The starting design was a nanobody that sat against a bacterial phosphoesterase, using its framework as well as its CDR loops.

Target: MKRIGLLSDTHSYWDDRYALHFKDCDEIWHAGDVGDMSIIRRLLEVAPTVRAVAGNIDHGEVRRKCPEMMAFEVEGVRVLMTHIGGYPGKYSTGIKQLLRENGTRLMISGHSHILRVKYDHELELLHINPGAAGVHGWQQVRTLVRFTLDHGAPRDLEVIELSKNYTQR

Starting nanobody: EVQLVESGGGLVQPGGSLTLSCAASGSTSGITLMAWYRQAPGKKRELVAGITKDGRTLYMDSVKGRFTISRDNAKNSVYLQMNSLRAEDTAVYYCAAYVKGPKDRTYWGQGTLVTVSS

Backbone model:
């Protein structure tokens, strides 16, 4: 069993609530548009494993250290994470075939700043976009996602809404 | 039709390096992504690395920082530079080409064996 904290689109903004909500996670996954590498370094202080992809606004050190797309397996679940990958019914070019041939069961993307969780019945996989964790953009709700990976399946998905009005103390 | 020919496999010691090559021929204009997969005996085939037509790269997490995928569009070829090889990298490595068309098709090479002996 592995507890996963998932976020995206921080755009260089750190919020102490990332650490608060992810403190019991085994892994933290960042789906891109990190902004500054200090975000990843701070997440590594929270969980022993951090996985991150580079998004469309990422440059410099983030672009050099984070791949654009990442494949991995946790608790028997094959995962593909990419910032701009599309979603069930409208995948980016080449991504649908990649998901099928890899046997992917969990696809993670970001970019839209819109929380979405949808099962693809054709490919038999779950897609999660955690929405935006940062303050950049016009979205009204900032979100984090937590879930558990256990015996080949994701479980216990939780959406954590963060107010834009939060004042760090 | 797309034909894929892999080369560059062999026997190396742990910590060693190899470069795999995959040359694509035939009707290659529809290729949207080229990828390397691997399969060890008794295990499921797994994605290792990929590169899209517009240059986006993908890596399996366990090879990130050790393997680099690149391509030469003039030769319709992709390369996998494998550094810091480990025993668990032992597998048959397959090149795949994803072709968009009236029906999306995946073409596979015959595979090249990489053995990392301890």
């Amino acid at each position: 069993m592995k507890r996963i904290g998932l976020l995206s689109d921080t755009h260089s903004y750190w919020d102490d609530r990332y650490a608060l909500h992810f403190k019991d996670c085994d892994e933290i996954w960042h789906a891109g548009d990190v902004g500054d590498m200090s975000i990843i370094r701070r997440l590594l202080e929270v969980a022993p494993t951090v996985r991150a992809v580079a998004g469309n606004i990422d440059h410099g050190e983030v672009r050099r250290k984070c791949p654009e797309m990442m494949a991995f397996e946790v608790e028997g679940v094959r995962v593909l994470m990419t910032h701009i990958g599309g979603y069930p019914g409208k995948y980016s070019t080449g991504i649908k075939q990649l998901l099928r041939e890899n046997g992917t069961r969990l696809m993670i993307s970001g970019h839209s700043h819109i929380l979405r969780v949808k099962y693809d019945h054709e490919l038999e996989l779950l897609h999660i976009n955690p929405g935006a964790a940062g303050v950049h953009g016009w979205q009204q709700v900032r979100t984090l996602v937590r879930f558990t990976l256990d015996h080949g399946a994701p479980r216990d998905l939780e959406v954590i809404e963060l107010s834009k009005n939060y004042t760090q103390r | 039709e797309v034909q894929l020919v892999e080369s560059g496999g062999g026997l190396v010691q742990p910590g060693g390096s190899l470069t795999l090559s995959c040359a694509a021929s035939g009707s290659t204009s529809g290729i949207t992504l080229m990828a390397w997969y691997r399969q060890a005996p008794g295990k499921k085939r797994e994605l290792v690395a990929g590169i899209t037509k517009d240059g986006r790269t993908l890596y399996m997490d366990s090879v990130k920082g050790r393997f680099t995928i690149s391509r030469d569009n003039a030769k319709n070829s992709v390369y996998l530079q494998m550094n810091s090889l480990r025993a668990e990298d032992t597998a048959v490595y397959y090149c795949a080409a994803y072709v968009k068309g009236p029906k999306d098709r995946t073409y596979w090479g015959q595979g090249t064996l990489v053995t990392v002996s301890s």

With residues numbered sequentially along each chain, the backbone of CDR2 and the framework just beyond it paired with target M69 and A71. CDR3 and neighbouring framework side chains covered the target helix bearing Q97, L98 and E101. All structures and binding outcomes here were computed predictions, not measurements.

## Trial 1

T57K and L58Y altered CDR2, where T57 hydrogen-bonded through its backbone to target E68 and M69, and L58 lay against target M69, L80 and L98. The pair was predicted to diminish binding greatly. No reliable pose emerged; tyrosine may have been too bulky for that hydrophobic patch, though the lysine could share the blame.

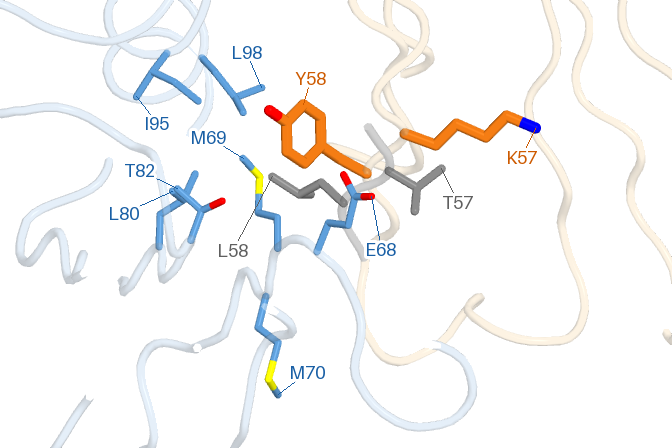
Binder L58Y and T57K near target E68, M69, L80 and L98, with old side chains gray, new ones orange and target residues blue. Here and below, any dashes link polar atoms that lie close in one sampled model; the text follows the consensus of the predictions, so the two can differ.

## Trial 2

R56S was combined with T106H. Binder R56 had touched target E68 and M69 and hydrogen-bonded to T82 and the I84 backbone, while T106 in CDR3 hydrogen-bonded to target E101. Predicted binding was sharply diminished, and the nanobody could not be placed with confidence. Serine probably lacked the reach for arginine's hydrogen bonds.

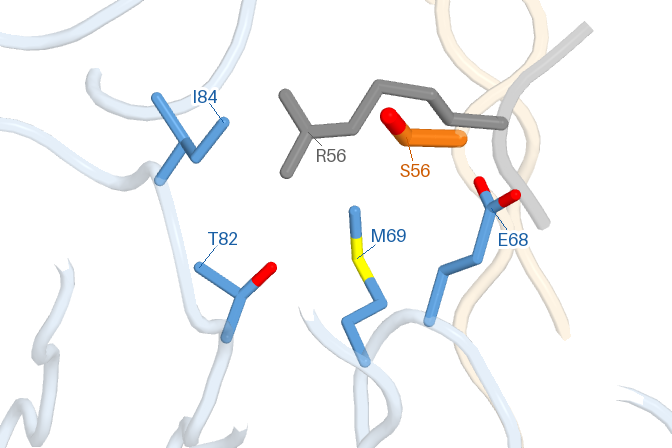
Binder R56S beside target E68, M69, T82 and I84.

## Trial 3

In CDR2, D54E lengthened a residue with no stable target contact, and T57I replaced the threonine whose backbone bonded to target E68 and M69. Together they were predicted to boost binding, and both were carried forward. E54 reached target T93, I57 kept only the M69 pairing, and binder R56 gained a salt bridge to target E68. Either added contact could have helped.

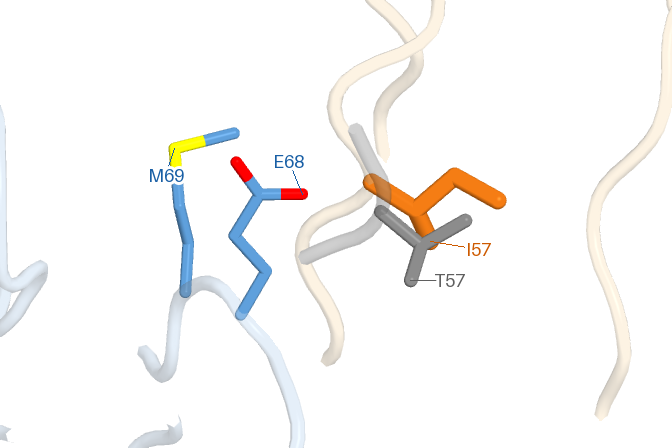
Binder T57I beside target E68 and M69.

## Trial 4

R56F removed the arginine bonded to target E68, T82 and I84, while Y98Q removed a CDR3 ring resting on target Q97, L98 and E101. Against the best design so far, this was predicted to diminish binding greatly. There was no trustworthy pose, but phenylalanine cannot supply arginine's hydrogen bonds, and glutamine presumably covered the helix less well.

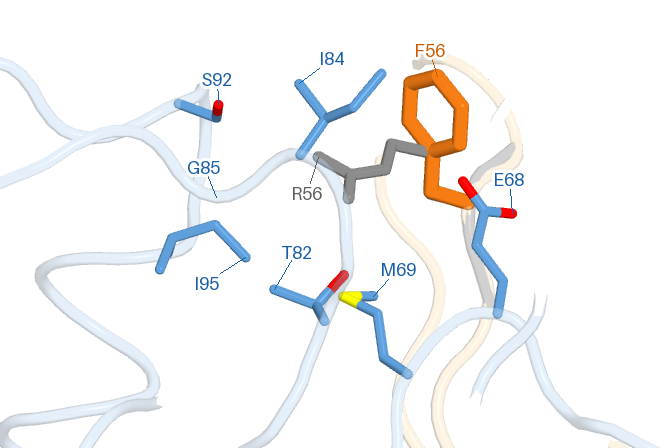
Binder R56F, laid onto the earlier design's pose, near target E68, T82 and I84.

## Trial 5

Y98F took the hydroxyl off that same ring, and V99L enlarged a neighbour without a lasting target contact. Modelled binding was diminished. F98 still met target Q97 and E101 but lost L98, L99 stayed unengaged, and framework hydrogen bonds to target R78 and N102 disappeared, suggesting a shift in how the nanobody sat.

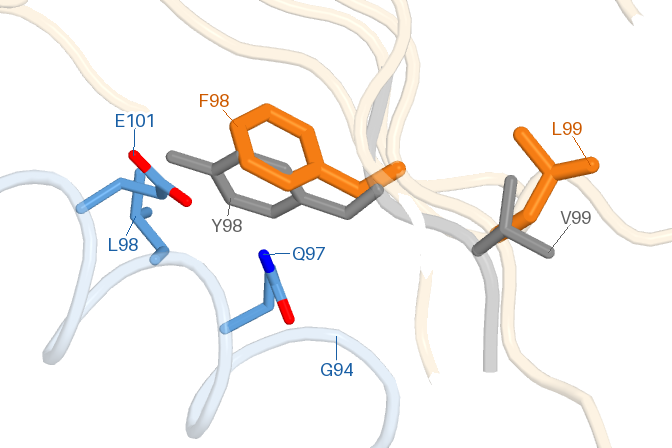
Binder Y98F and V99L near target Q97, L98 and E101.

## Trial 6

R56I and Y98H again replaced the arginine at target T82 and the tyrosine on the target helix. They were predicted to diminish binding. H98 retained the tyrosine's partners, whereas I56 merely touched target E68, without the salt bridge or the hydrogen bonds to T82 and I84. Binder Y59 also lost its pairing with target A71, so the CDR2 substitution seemed the likelier cause.

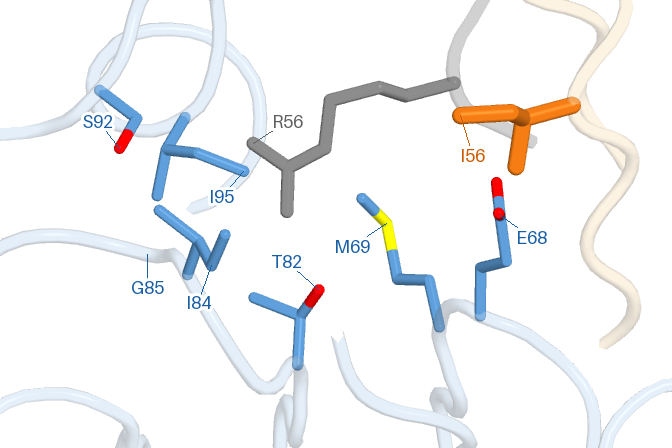
Binder R56I among target E68, M69, T82 and I84.

## Trial 7

R105G and T106L changed CDR3, where R105 grazed target Q97 and T106 hydrogen-bonded to target E101. Binding was predicted to be greatly diminished. G105 made no stable contact, L106 only brushed E101, and framework R45 lost its salt bridge to that glutamate. Leucine offers a carboxylate no hydrogen bond, and glycine may also have loosened the loop.

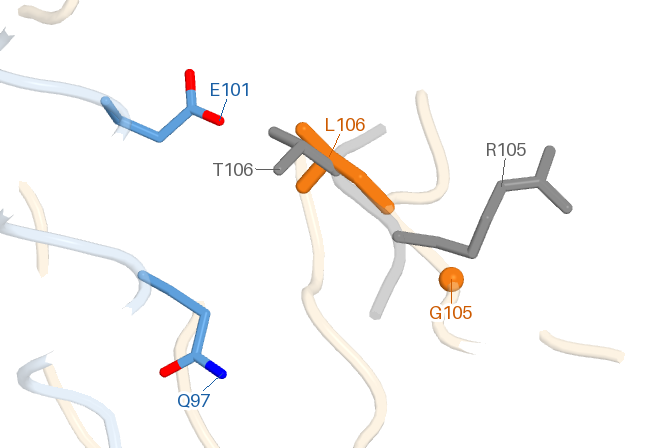
Binder T106L and R105G beside target Q97 and E101.

## Trial 8

E54D shortened the side chain resting on target T93, and R105S replaced the arginine skimming target Q97. The combination diminished predicted binding. Neither new residue held a target contact, so reach may have mattered at one or both of these peripheral sites.

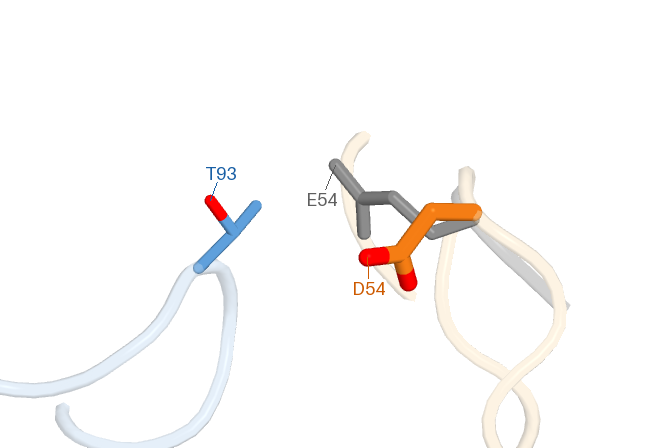
Binder E54D near target T93.

## Trial 9

L33A trimmed a CDR1 leucine touching target G94 and L98, and L58A trimmed the CDR2 leucine against target M69 and L80. The pair was predicted to boost binding and became the best design so far. A33 had no steady partner, and A58 kept only M69. The contacts did not explain the gain, although smaller side chains might have eased crowding.

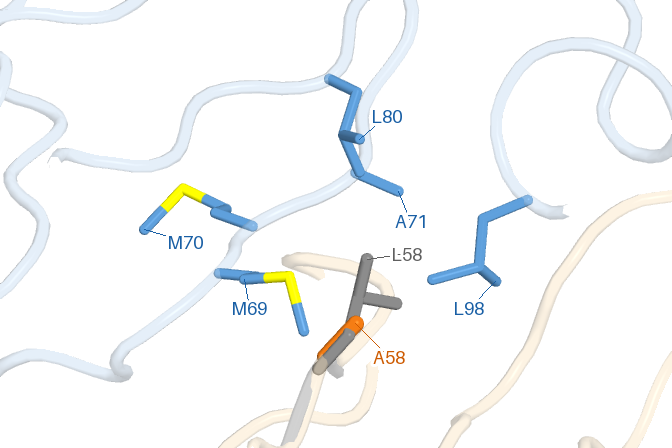
Binder L58A near target M69, L80 and L98.

## Trial 10

T52L, Y59V and T106R came together. In CDR2, T52 had lightly touched target M69 and T93, and Y59 had paired with the backbone of target M69 and A71; T106 had hydrogen-bonded to target Q97 and E101. Computed binding was diminished.

L52 nestled against target M69, G94, I95 and L98, V59 preserved the pairing, and R106 formed a salt bridge with target E101. Losses elsewhere may have outweighed these, including binder R56's salt bridge to target E68 and binder E54's contact with target T93.

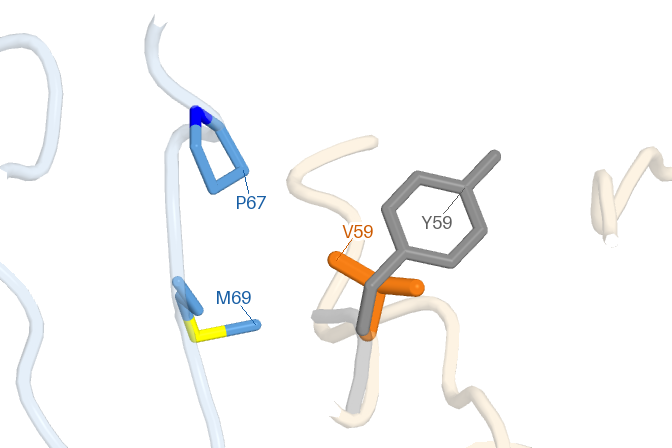
Binder Y59V beside target P67 and M69.

## Trial 11

T52Y enlarged the threonine near target M69 and T93, R56H replaced the arginine bonded to target E68, T82 and I84, and T106L replaced the partner of target Q97 and E101. The set was predicted to diminish binding severely, leaving no dependable pose. Lost polar bonds or crowding by tyrosine could each have contributed.

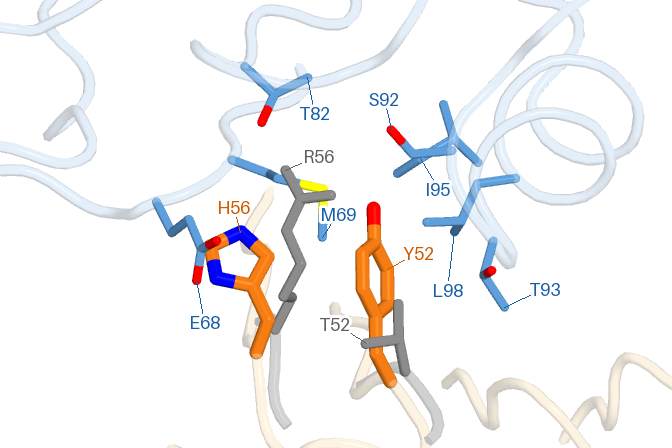
Binder R56H and T52Y, laid onto the earlier design's pose, near target E68, M69, T82 and T93.

## Trial 12

G30S in CDR1 and P102R in CDR3 changed residues with no persistent target contact. Predicted binding was essentially unchanged, and neither was kept. The new side chains also stayed out of the interface, which probably explained the indifference.

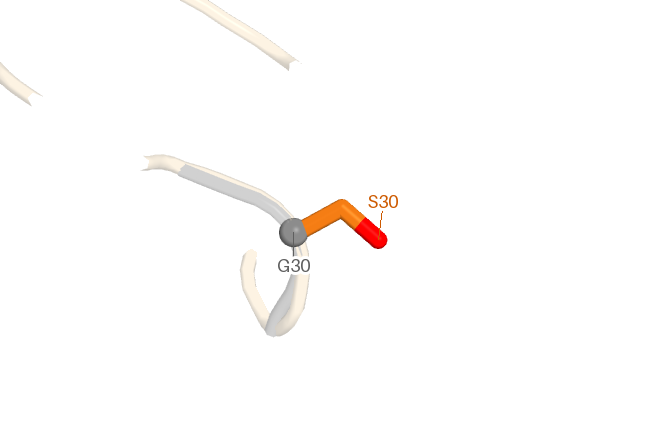
Binder G30S, with no target residue close enough to draw.

## Trial 13

T32S removed a methyl from the CDR1 residue against target T93, and T106N replaced the threonine bonded to target Q97 and E101. These substitutions were predicted to diminish binding. S32 only skimmed target T93, G94 and Q97, while N106 kept the E101 hydrogen bond but lost the one to Q97. Threonine's branched shape may have fitted better at either site.

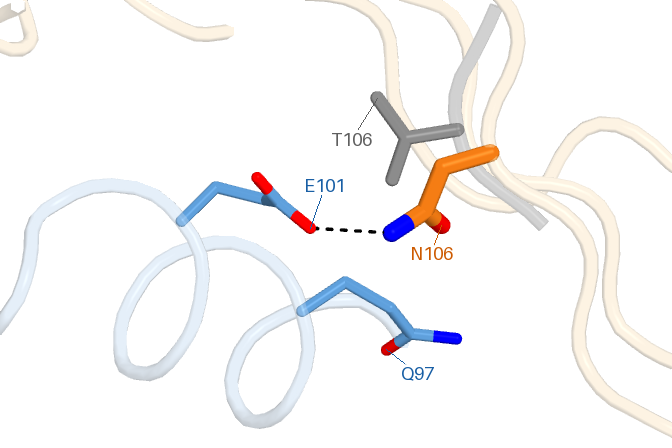
Binder T106N beside target Q97 and E101.

## Trial 14

R56K exchanged the basic residue bonded to target E68, T82 and I84, while V99A shortened a valine just touching target Q97. Modelled binding was diminished. K56 kept the T82 and I84 hydrogen bonds but not the E68 salt bridge, and A99 still grazed Q97, to which binder T106 no longer bonded. Either loss might have mattered.

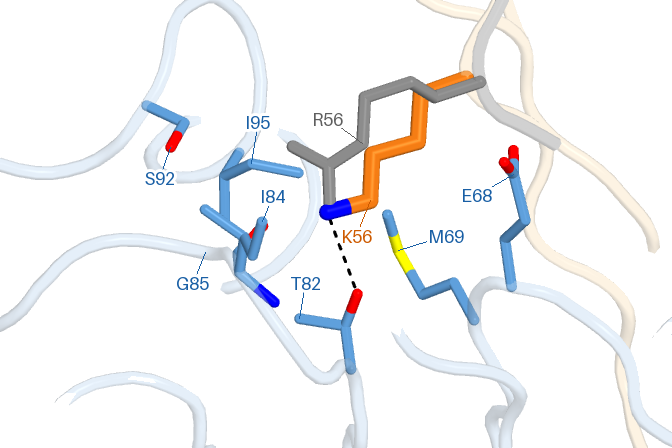
Binder R56K among target E68, M69, T82 and I84.

## Trial 15

I57R changed a residue paired with the target M69 backbone. It came with G101S, at a CDR3 position without stable contacts, and R105E, where the backbone bonded to target Q97. The trio was predicted to boost binding and was carried forward.

R57 kept the pairing and added a backbone hydrogen bond to target E68, S101 stayed free, and E105 brushed target Q97 and R100. Binder D104 gained a salt bridge to target K96 and a backbone bond to R100, and the binder V99 backbone bonded to target Q97. A resettled CDR3 may have offset the loss of R56's salt bridge and T106's bond to Q97.

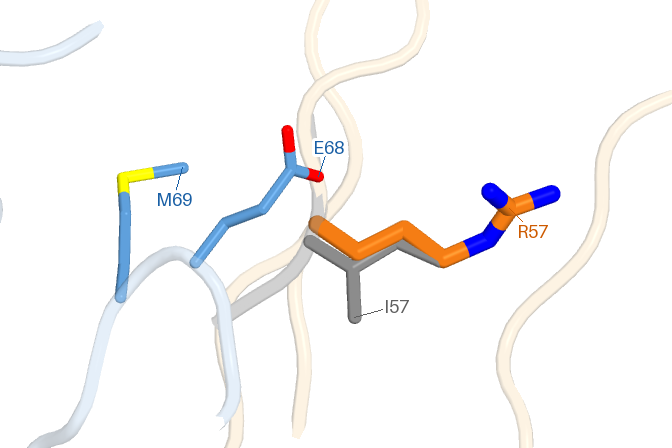
Binder I57R beside target E68 and M69.

## Trial 16

E54D shortened a residue now only grazing target T93, and R56G removed the side chain that touched target M69 and bonded to T82 and I84. Predicted binding was greatly diminished. D54 held no contact and G56 scarcely reached target E68 and M69, making the missing arginine the more plausible cause.

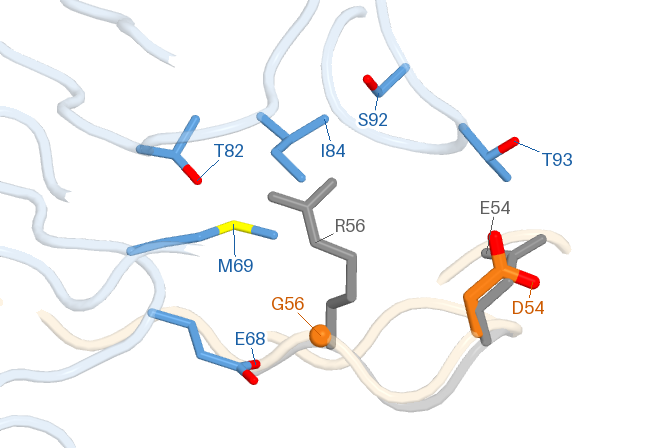
Binder R56G and E54D near target M69, T82, I84 and T93.

## Trial 17

A58G, Y98D and T106K replaced the alanine on target M69, the tyrosine on target Q97 and L98, and the threonine bonded to target E101. They were predicted to diminish binding drastically, with no credible pose. Aspartate likely suited the partly hydrophobic helix face poorly, though its effect could not be separated from the others.

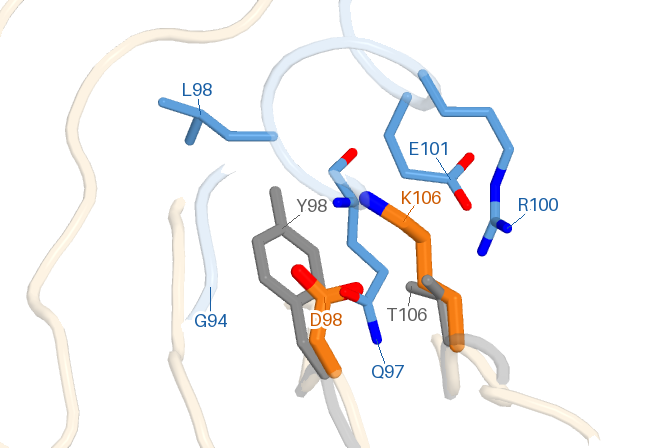
Binder T106K and Y98D, laid onto the earlier design's pose, near target Q97, L98 and E101.

## The final design and the target's preferences

The best design overall came from trial 15. It carried L33A, D54E, T57R, L58A, G101S and R105E, which together were predicted to boost binding greatly over the start, with a confidently modelled interface.

Final nanobody: EVQLVESGGGLVQPGGSLTLSCAASGSTSGITAMAWYRQAPGKKRELVAGITKEGRRAYMDSVKGRFTISRDNAKNSVYLQMNSLRAEDTAVYYCAAYVKSPKDETYWGQGTLVTVSS

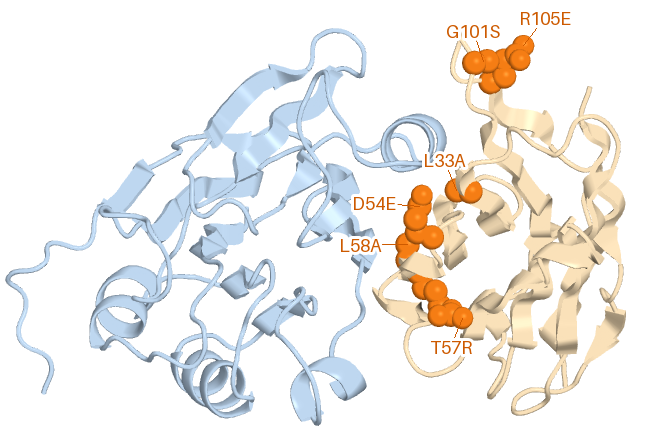
The final complex, with the target pale blue, the binder pale orange and side chains that differ from the start as orange spheres.

The predictions favored a binder whose backbone at 57, 59 and 61 paired with target M69 and A71, with arginine at 56 reaching target T82 and I84. Over the target helix, they favored tyrosine at 98 against Q97 and L98, and a small hydrogen-bonding threonine at 106 facing E101. Binder D61 and D104 supplied salt bridges to target R51 and K96, and framework Y37, L47 and W108 covered the helix, although none of these was varied.

Because substitutions always came in groups, individual preferences remained inferences. Alanines at binder 33 and 58 were favored as a pair, glutamate appeared preferable to aspartate at 54, and position 57 accepted quite different side chains. The changes to avoid, on these predictions, were replacements of binder R56, Y98 or T106: every variant that included one fared worse, even when the replacement was chemically similar.